# Reading an antibody interface with a DUF1902 protein

Target, a DUF1902 domain-containing protein from the Rhizobium/Agrobacterium group: MTSIMSIIVHATWDEEASVWVATSNDIEGLAVEADTMEELEPKVKAALTDLIELNGTSSPLQDIPVYIMSEQLSRIPNSRRA

Starting antibody Fv: VH: QVQLQESGPGLVKPSETLSLTCTVSGFSSDSGAVHWVRQAPGKGLEWLGVIVASEQTKYNTPFTSRLTISVDTSKNQFSLKLSSVTAADTAVYYCARLDELGEMHWGQGTLVTVSS VL: EIVLTQSPDFQSVTPKEKVTITCRASQSVSNLLHWYQQKPDQSPKLLIKHASTLVSGIPSRFSGSGSGTDFTLTINSLEAEDAATYYCQQTGTGPRTFGQGTKLEIK

In silico complex, binder last:
Amino acid sequence: MTSIMSIIVHATWDEEASVWVATSNDIEGLAVEADTMEELEPKVKAALTDLIELNGTSSPLQDIPVYIMSEQLSRIPNSRRA
Amino acid sequence: QVQLQESGPGLVKPSETLSLTCTVSGFSSDSGAVHWVRQAPGKGLEWLGVIVASEQTKYNTPFTSRLTISVDTSKNQFSLKLSSVTAADTAVYYCARLDELGEMHWGQGTLVTVSS
Amino acid sequence: EIVLTQSPDFQSVTPKEKVTITCRASQSVSNLLHWYQQKPDQSPKLLIKHASTLVSGIPSRFSGSGSGTDFTLTINSLEAEDAATYYCQQTGTGPRTFGQGTKLEIK
């Protein structure tokens, strides 16, 4: 019975496939990938729109905020060694 | 100007397949969902199903075995097929599409009569 | 499936009077409840979206209220052109459903 006031989307870098993968605990069935975050965002929004039309929503909002949170591990050389 | 126009045969024989098209124009995006709704003469509105931009569909429960909704994106033309029709399927059939402001736009409807 | 039950099924009303039509949902639909007007031989016309938001171009004598399971459409000073059948529709979860309709006639 919990109304959705926002959708949290997690974007995770898939090292083997070299793509960003977007999923959400708030919207079942979201699975979107893209090479860049710039490409990912519109794909996420389109997929969310479709999933809401197909399955419905509990949100009372006219426009539902979407937070796309990304995580990527990177490394830098340590030039101060020896 | 947003426009939706239903078309198809006005008369269908029992046990055959009812086939309709909906031509959509004037929307700024191909991503809007298209819904089908029908209304038997003198009766209320009945939601049949929806097709979304990815071409996935969802059908109302009584129709899952008989209903097919599809799209030809090159023509912005949506199709409804309802198999094994009976007199109970006689209705005005509407297509409708949500605009960017969240407001539903309806076609004028087309009457389909199921009769021998 | 969410069942919407409208009341009354039919009402004959004098011009200038206030009209109230109710819609009760079998489970909560939040504010995802919409009101349509349909005149004979016409397609449905959206009046109120999201329970209470008046659609652009609809006269201000129309208003909507409610949330959850109990919803009301109000026509504050009925005009002759308001003779029509009114439907509530929910777009929450599952199949979209409509109420059975409320027919308004003018005395």
């Amino acid at each position: 019975m919990t109304s959705i006031m926002s959708i949290i989307v997690h974007a995770t870098w898939d090292e083997e496939a070299s793509v960003w993968v977007a999923t959400s605990n708030d919207i079942e069935g979201l699975a979107v990938e893209a090479d860049t975050m710039e490409e990912l965002e519109p794909k996420v929004k389109a997929a969310l729109t479709d999933l809401i039309e197909l399955n419905g929503t509990s949100s009372p909002l006219q426009d539902i905020p979407v937070y796309i949170m990304s995580e990527q591990l990177s490394r830098i050389p340590n030039s101060r060694r020896a | 100007q947003v426009q939706l126009q239903e078309s198809g045969p006005g008369l269908v024989k029992p046990s055959e397949t009812l086939s309709l098209t909906c031509t959509v124009s004037g929307f700024s995006s191909d991503s809007g969902a298209v819904h089908w709704v029908r209304q038997a003469p003198g009766k209320g509105l009945e939601w049949l199903g929806v097709i979304v931009a990815s071409e996935q569909t969802k059908y109302n429960t009584p129709f899952t075995s008989r209903l097919t909704i599809s799209v030809d994106t090159s023509k912005n033309q949506f199709s409804l097929k309802l198999s094994s029709v009976t007199a109970a399927d006689t209705a005005v059939y509407y297509c409708a599409r949500l605009d960017e402001l969240g407001e539903m736009h309806w076609g004028q409807g087309t009457l389909v009569t199921v009769s021998s | 499936e969410i069942v919407l039950t409208q009341s009354p099924d039919f009402q004959s009303v004098t011009p200038k009077e206030k009209v109230t039509i109710t819609c009760r949902a079998s489970q909560s639909v939040s504010n995802l409840l919409h009101w349509y007007q349909q005149k004979p031989d016409q397609s449905p016309k959206l009046l109120i979206k999201h329970a209470s938001t008046l659609v652009s171009g609809i006269p201000s004598r129309f208003s909507g209220s409610g949330s959850g399971t109990d919803f009301t459409l109000t026509i504050n000073s009925l005009e002759a052109e308001d003779a029509a059948t009114y439907y509530c529709q929910q777009t929450g979860t599952g199949p979209r459903t409509f109420g059975q309709g409320t027919k308004l006639e003018i005395k």

The site spans a target helix bearing Asp50, Glu53, Leu54 and Asn55, the following loop from Gly56 to Pro60, and the nearby N-terminus. Binder residues are marked HC (heavy chain) or LC (light chain) and numbered sequentially along each chain; unmarked residues belong to the target. All structures and outcomes are computed, and none has been checked by experiment. Each variant is built on the template, the best design so far.

## 1. LC G92Y/G94S

Problem: Does the LC G92Y/G94S variant bind the target more tightly than the starting design?

Solution: Yes, it is predicted to bind more tightly, and it becomes the template. In CDR-L3, LC Tyr92 keeps glycine's backbone hydrogen bond with Thr57 and adds packing against Met1 and Ser58. LC Ser94 turns a glancing contact with Asn55 into packing and a backbone hydrogen bond. Elsewhere, HC Val50 replaces HC Lys58 against Leu54, and LC Arg96 loses its bond to the Glu53 backbone. The new side chains probably fill empty space, though their contributions cannot be separated.

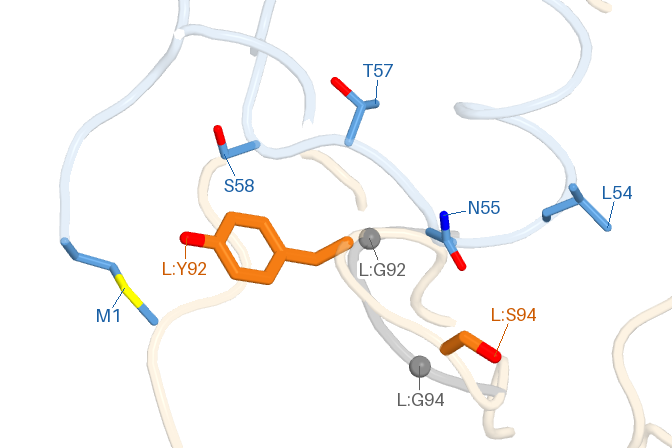
LC G92Y/G94S with Met1, Leu54, Asn55, Thr57 and Ser58; old side chains are gray, new ones orange and target residues blue. Each close-up shows one of several predicted models, with close polar atoms joined by dashes; the description keeps to bonds found in a majority of the models.

## 2. HC S54T / LC N31S

Problem: How would HC S54T / LC N31S change the interaction?

Solution: It would weaken it greatly, according to the prediction. HC Ser54 in CDR-H2 hydrogen-bonds to Asp50 through backbone and side chain, whereas threonine only grazes it. LC Asn31 in CDR-L1 rests on Pro60 and bonds to its backbone, which the shorter serine scarcely reaches. Either loss could be responsible.

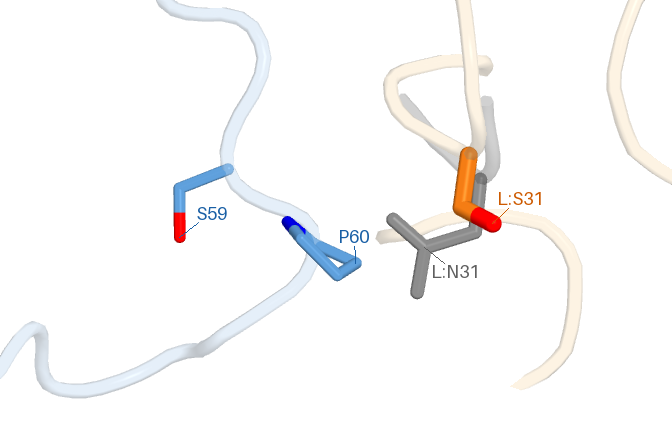
LC N31S beside Ser59 and Pro60.

## 3. HC V52T / LC Y92H

Problem: Is binding preserved, improved or reduced following HC V52T / LC Y92H?

Solution: Predicted binding is sharply reduced. HC Thr52 in CDR-H2 lies against Asp50 and Leu54 as valine does, but HC Ser54 loses its backbone bond to Asp50. LC His92 retains the Thr57 and Ser58 contacts and gives up Met1. Both swaps add polarity beside hydrophobic target residues, a plausible cost.

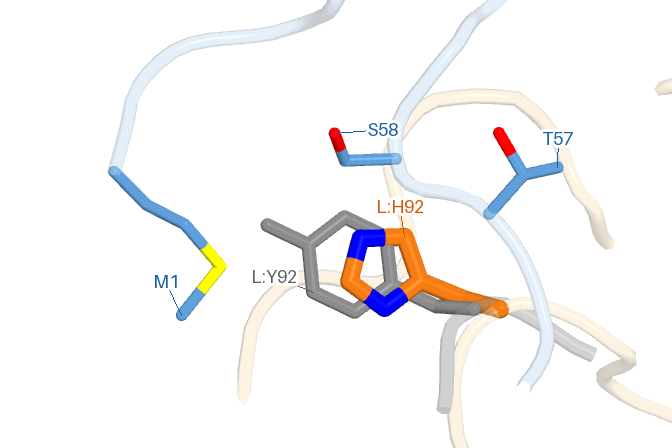
LC Y92H with Met1, Thr57 and Ser58.

## 4. LC S30G/Y92K

Problem: How does LC S30G/Y92K look for binding?

Solution: Poor; modelled binding deteriorates. LC Gly30 in CDR-L1 loses serine's faint contacts with Ser3, Ser58 and Pro60. LC Lys92 keeps Thr57 and Ser58 but leaves Met1, which may suit a ring better than a flexible, charged chain.

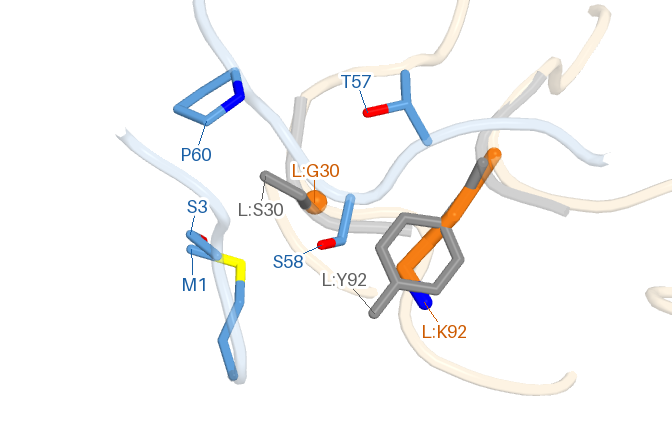
LC S30G/Y92K near Met1, Ser3, Thr57, Ser58 and Pro60.

## 5. HC A33K/V52R

Problem: Does the HC A33K/V52R variant bind more tightly than the template?

Solution: No; binding is predicted to be far weaker. In the template, HC Ala33 in CDR-H1 sits against Glu53, and HC Val52 against Asp50 and Leu54. The variant cannot be placed reliably, so its contacts are unknown. Long cationic side chains may crowd the helix despite its acidic residues.

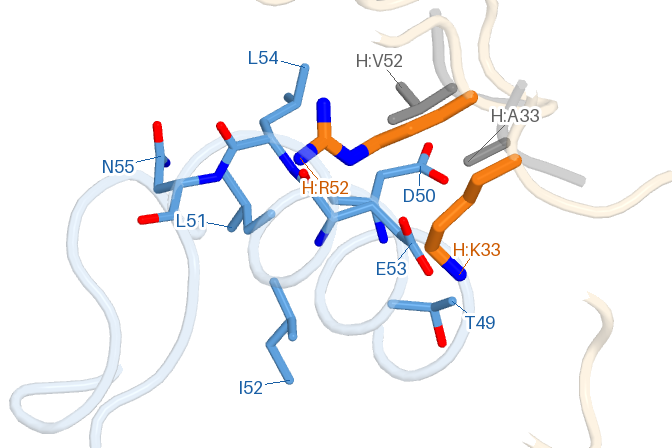
HC A33K/V52R laid onto the template's pose, beside Thr49 through Asn55.

## 6. HC S54T / LC T53D

Problem: How would HC S54T / LC T53D change the interaction?

Solution: It would be expected to weaken it. LC Asp53 in CDR-L2 preserves threonine's hydrogen bond to Gln62, while HC Thr54 again forfeits serine's bonds to Asp50. The extra methyl group may disturb that fit, though the added LC charge could also matter.

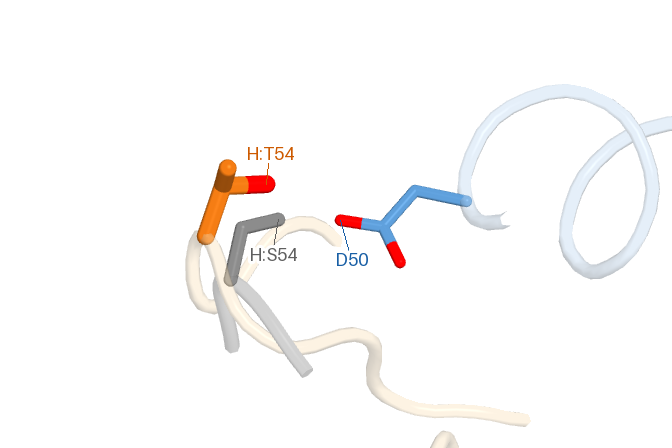
HC S54T beside Asp50.

## 7. HC A53S / LC S30N

Problem: Is binding preserved, improved or reduced following HC A53S / LC S30N?

Solution: Roughly preserved in the prediction, so the template stays. LC Asn30 replaces faint contacts with hydrogen bonds to Ser3 and the Ser58 backbone. In CDR-H2, HC Ser53 bonds to Asp50 through its side chain where alanine uses its backbone, and HC Ser54 loses its side-chain bond there. Gains and losses may cancel.

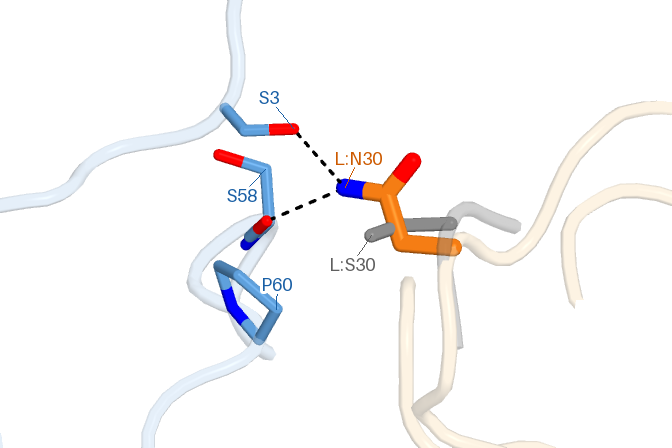
LC S30N with Ser3, Ser58 and Pro60.

## 8. HC V52S / LC L32Q

Problem: How does HC V52S / LC L32Q look for binding?

Solution: Very poor; computed binding falls steeply. HC Ser52 still meets Leu54 but trades packing on Asp50 for a hydrogen bond. LC Gln32 in CDR-L1 keeps leucine's contact with Thr57 and adds a bond to the Ser59 backbone. The new bonds apparently fail to repay the lost nonpolar surface.

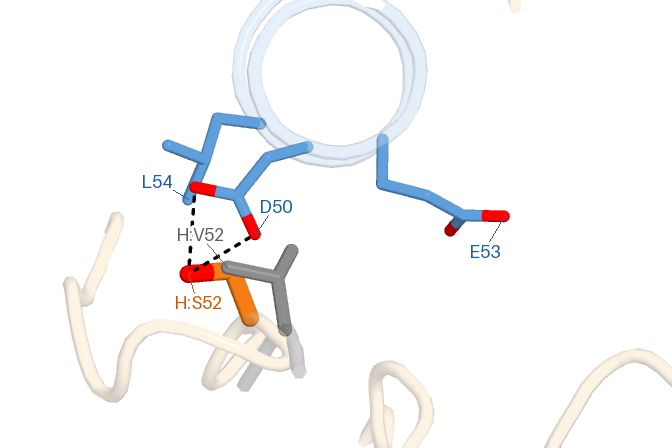
HC V52S with Asp50, Glu53 and Leu54.

## 9. HC K58G / LC T91R

Problem: Does the HC K58G / LC T91R variant bind more tightly than the template?

Solution: No; predicted binding is weaker. HC Gly58 in CDR-H2 loses lysine's hydrogen bond to Asn55 and merely brushes Leu54. LC Arg91 in CDR-L3, like threonine, hardly engages Gly56 and Thr57. Bonds gained by LC Ser94 and LC Arg96 to the target backbone seem insufficient compensation.

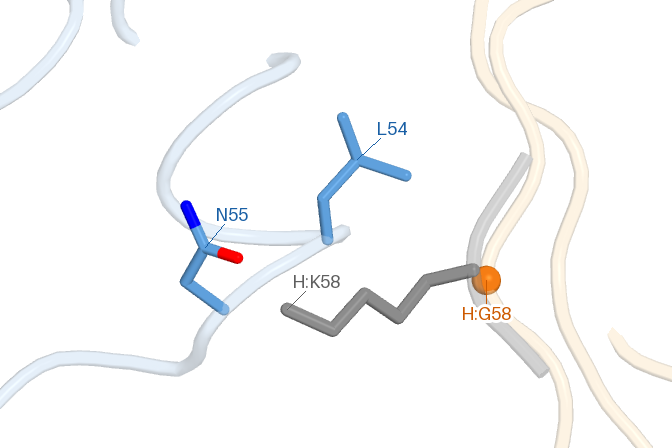
HC K58G beside Leu54 and Asn55.

## 10. LC Y92L

Problem: How would LC Y92L change the interaction?

Solution: It would weaken the modelled interaction. Leucine keeps the packing against Met1 and Ser58 and the backbone bond with Thr57, so the contacts do not explain the drop. Tyrosine's broad, flat ring may simply cover this patch better.

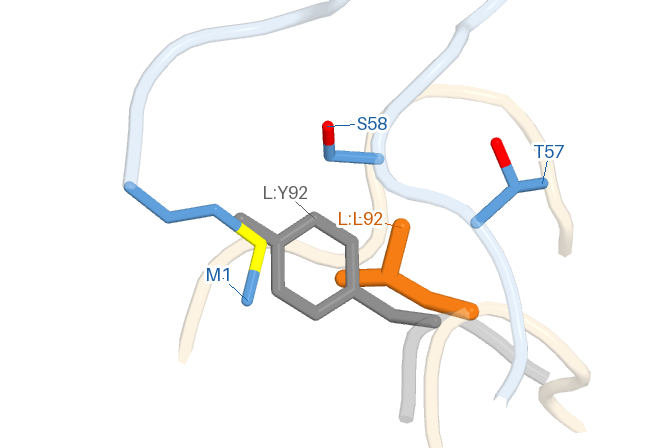
LC Y92L with Met1, Thr57 and Ser58.

## 11. LC T53L/R96D

Problem: Is binding preserved, improved or reduced following LC T53L/R96D?

Solution: Reduced, by prediction. LC Leu53 exchanges a hydrogen bond to Gln62 for packing. In CDR-L3, LC Asp96 loses arginine's salt bridge with Glu53 and finds no lasting contact in return. An acid here may also repel Glu53, but neither swap is tested alone.

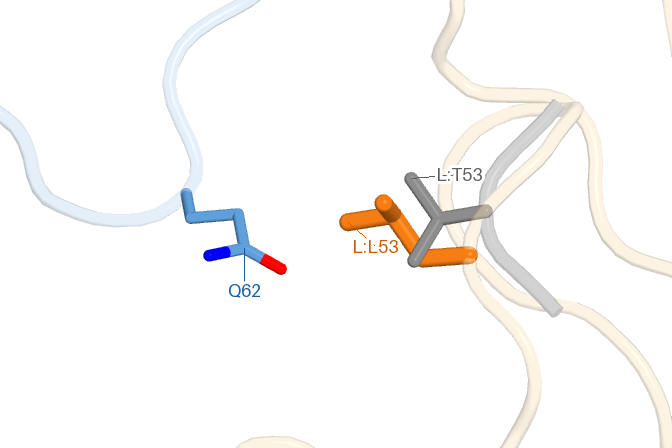
LC T53L beside Gln62.

## 12. HC V52T / LC Y92K

Problem: How does HC V52T / LC Y92K look for binding?

Solution: Poor; predicted binding deteriorates severely. LC Lys92 again loses Met1. HC Thr52 keeps valine's partners, while HC Ser54 loses its backbone bond to Asp50. The resemblance to variant 3 casts suspicion on their shared HC swap.

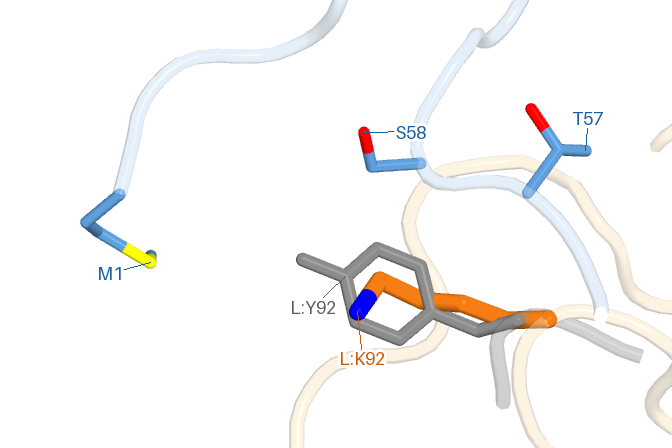
LC Y92K with Met1, Thr57 and Ser58.

## 13. HC V52T

Problem: Does the HC V52T variant bind more tightly than the template?

Solution: No; this swap alone makes predicted binding far weaker. Threonine still rests against Asp50 and Leu54, and HC Lys58 even regains Leu54, so the contacts offer no explanation. Replacing a methyl with a hydroxyl may bury a polar group without an adequate partner.

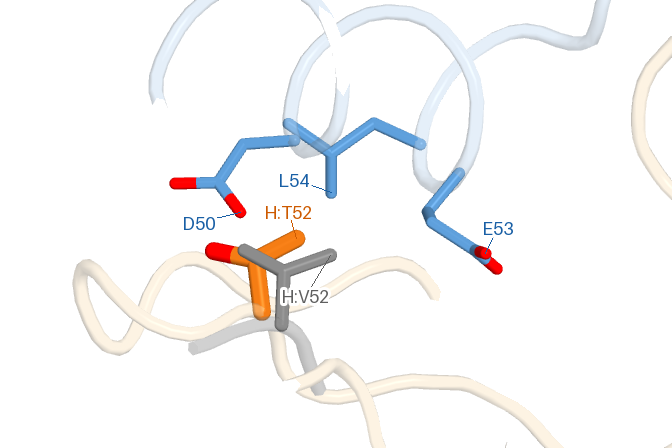
HC V52T with Asp50, Glu53 and Leu54.

## 14. LC R96Y

Problem: How would LC R96Y change the interaction?

Solution: It is predicted to strengthen it, and this variant becomes the template. The salt bridge with Glu53 disappears, but LC Tyr96 hydrogen-bonds to the backbones of Ile52, Glu53 and Gly56 and lies against Asn55 and Gly56. LC Ser94 also gains a bond to the Leu54 backbone. A hydroxyl-tipped ring probably suits the exposed backbone where the helix ends.

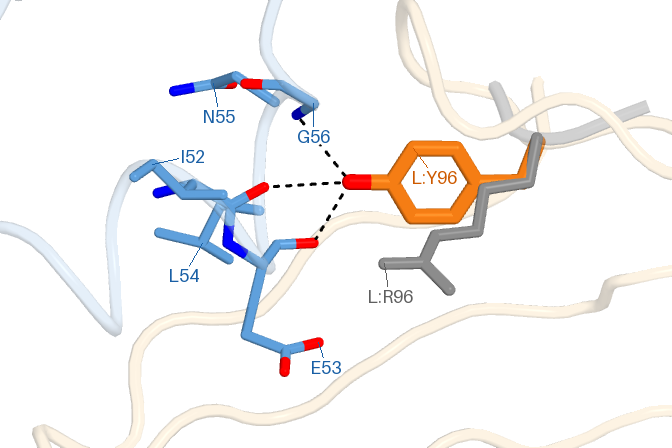
LC R96Y with Ile52 through Gly56.

## 15. HC A33G / LC S30N

Problem: Is binding preserved, improved or reduced following HC A33G / LC S30N?

Solution: Improved in the prediction, so both swaps are kept. HC Gly33 replaces alanine's packing against Glu53 with a hydrogen bond from its backbone, perhaps by letting the acid approach. LC Asn30 again bonds to Ser3 and the Ser58 backbone, while HC Ala53 loses its bond to Asp50. LC S30N also appears in the neutral variant 7, but the template and partner swap differ, so credit remains uncertain.

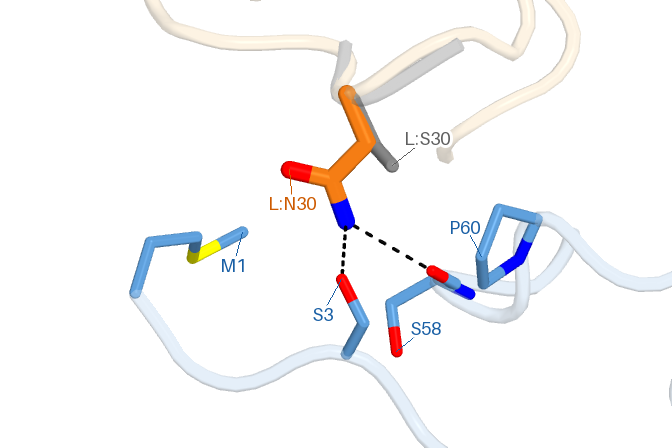
LC S30N with Met1, Ser3, Ser58 and Pro60.

## What the predictions favor

The best design is variant 15, carrying HC A33G and LC S30N/G92Y/G94S/R96Y: VH: QVQLQESGPGLVKPSETLSLTCTVSGFSSDSGGVHWVRQAPGKGLEWLGVIVASEQTKYNTPFTSRLTISVDTSKNQFSLKLSSVTAADTAVYYCARLDELGEMHWGQGTLVTVSS VL: EIVLTQSPDFQSVTPKEKVTITCRASQSVNNLLHWYQQKPDQSPKLLIKHASTLVSGIPSRFSGSGSGTDFTLTINSLEAEDAATYYCQQTYTSPYTFGQGTKLEIK

Its predicted binding is far better than the starting design's, with moderate confidence in the modelled interface.

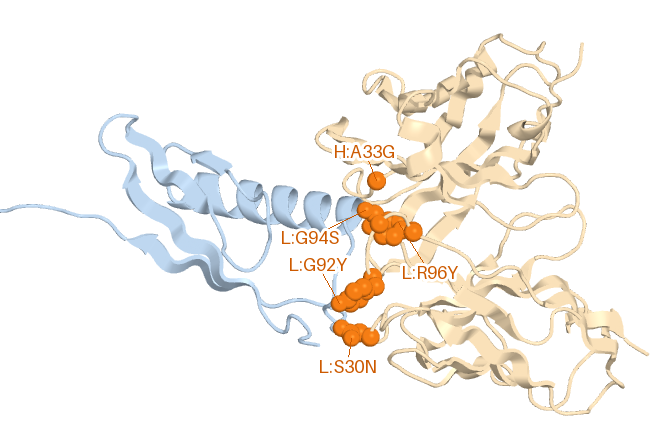
The final complex, with the target pale blue, the binder pale orange and side chains that differ from the start as orange spheres.

Single swaps give the clearest preferences. The predictions favor nonpolar HC Val52 against the helix at Leu54, LC Tyr96 at the helix end, and aromatic LC Tyr92 over Met1 and Ser58.

Paired swaps suggest the rest. Along the helix, they favor tiny HC Gly33 beside Glu53, small polar HC Ser54 at Asp50, and hydrogen bonds from HC Lys58 and LC Ser94 to Asn55. Along the loop, they favor the amides of LC Asn30 and LC Asn31, with nonpolar LC Leu32 against Thr57.

The predictions argue against polar residues at HC 52, long charged chains at HC 33 and HC 52 together, threonine at HC 54, an acid at LC 96, and histidine, lysine or leucine in place of LC Tyr92. Added hydrogen bonds appear most useful when they leave the key nonpolar packing intact.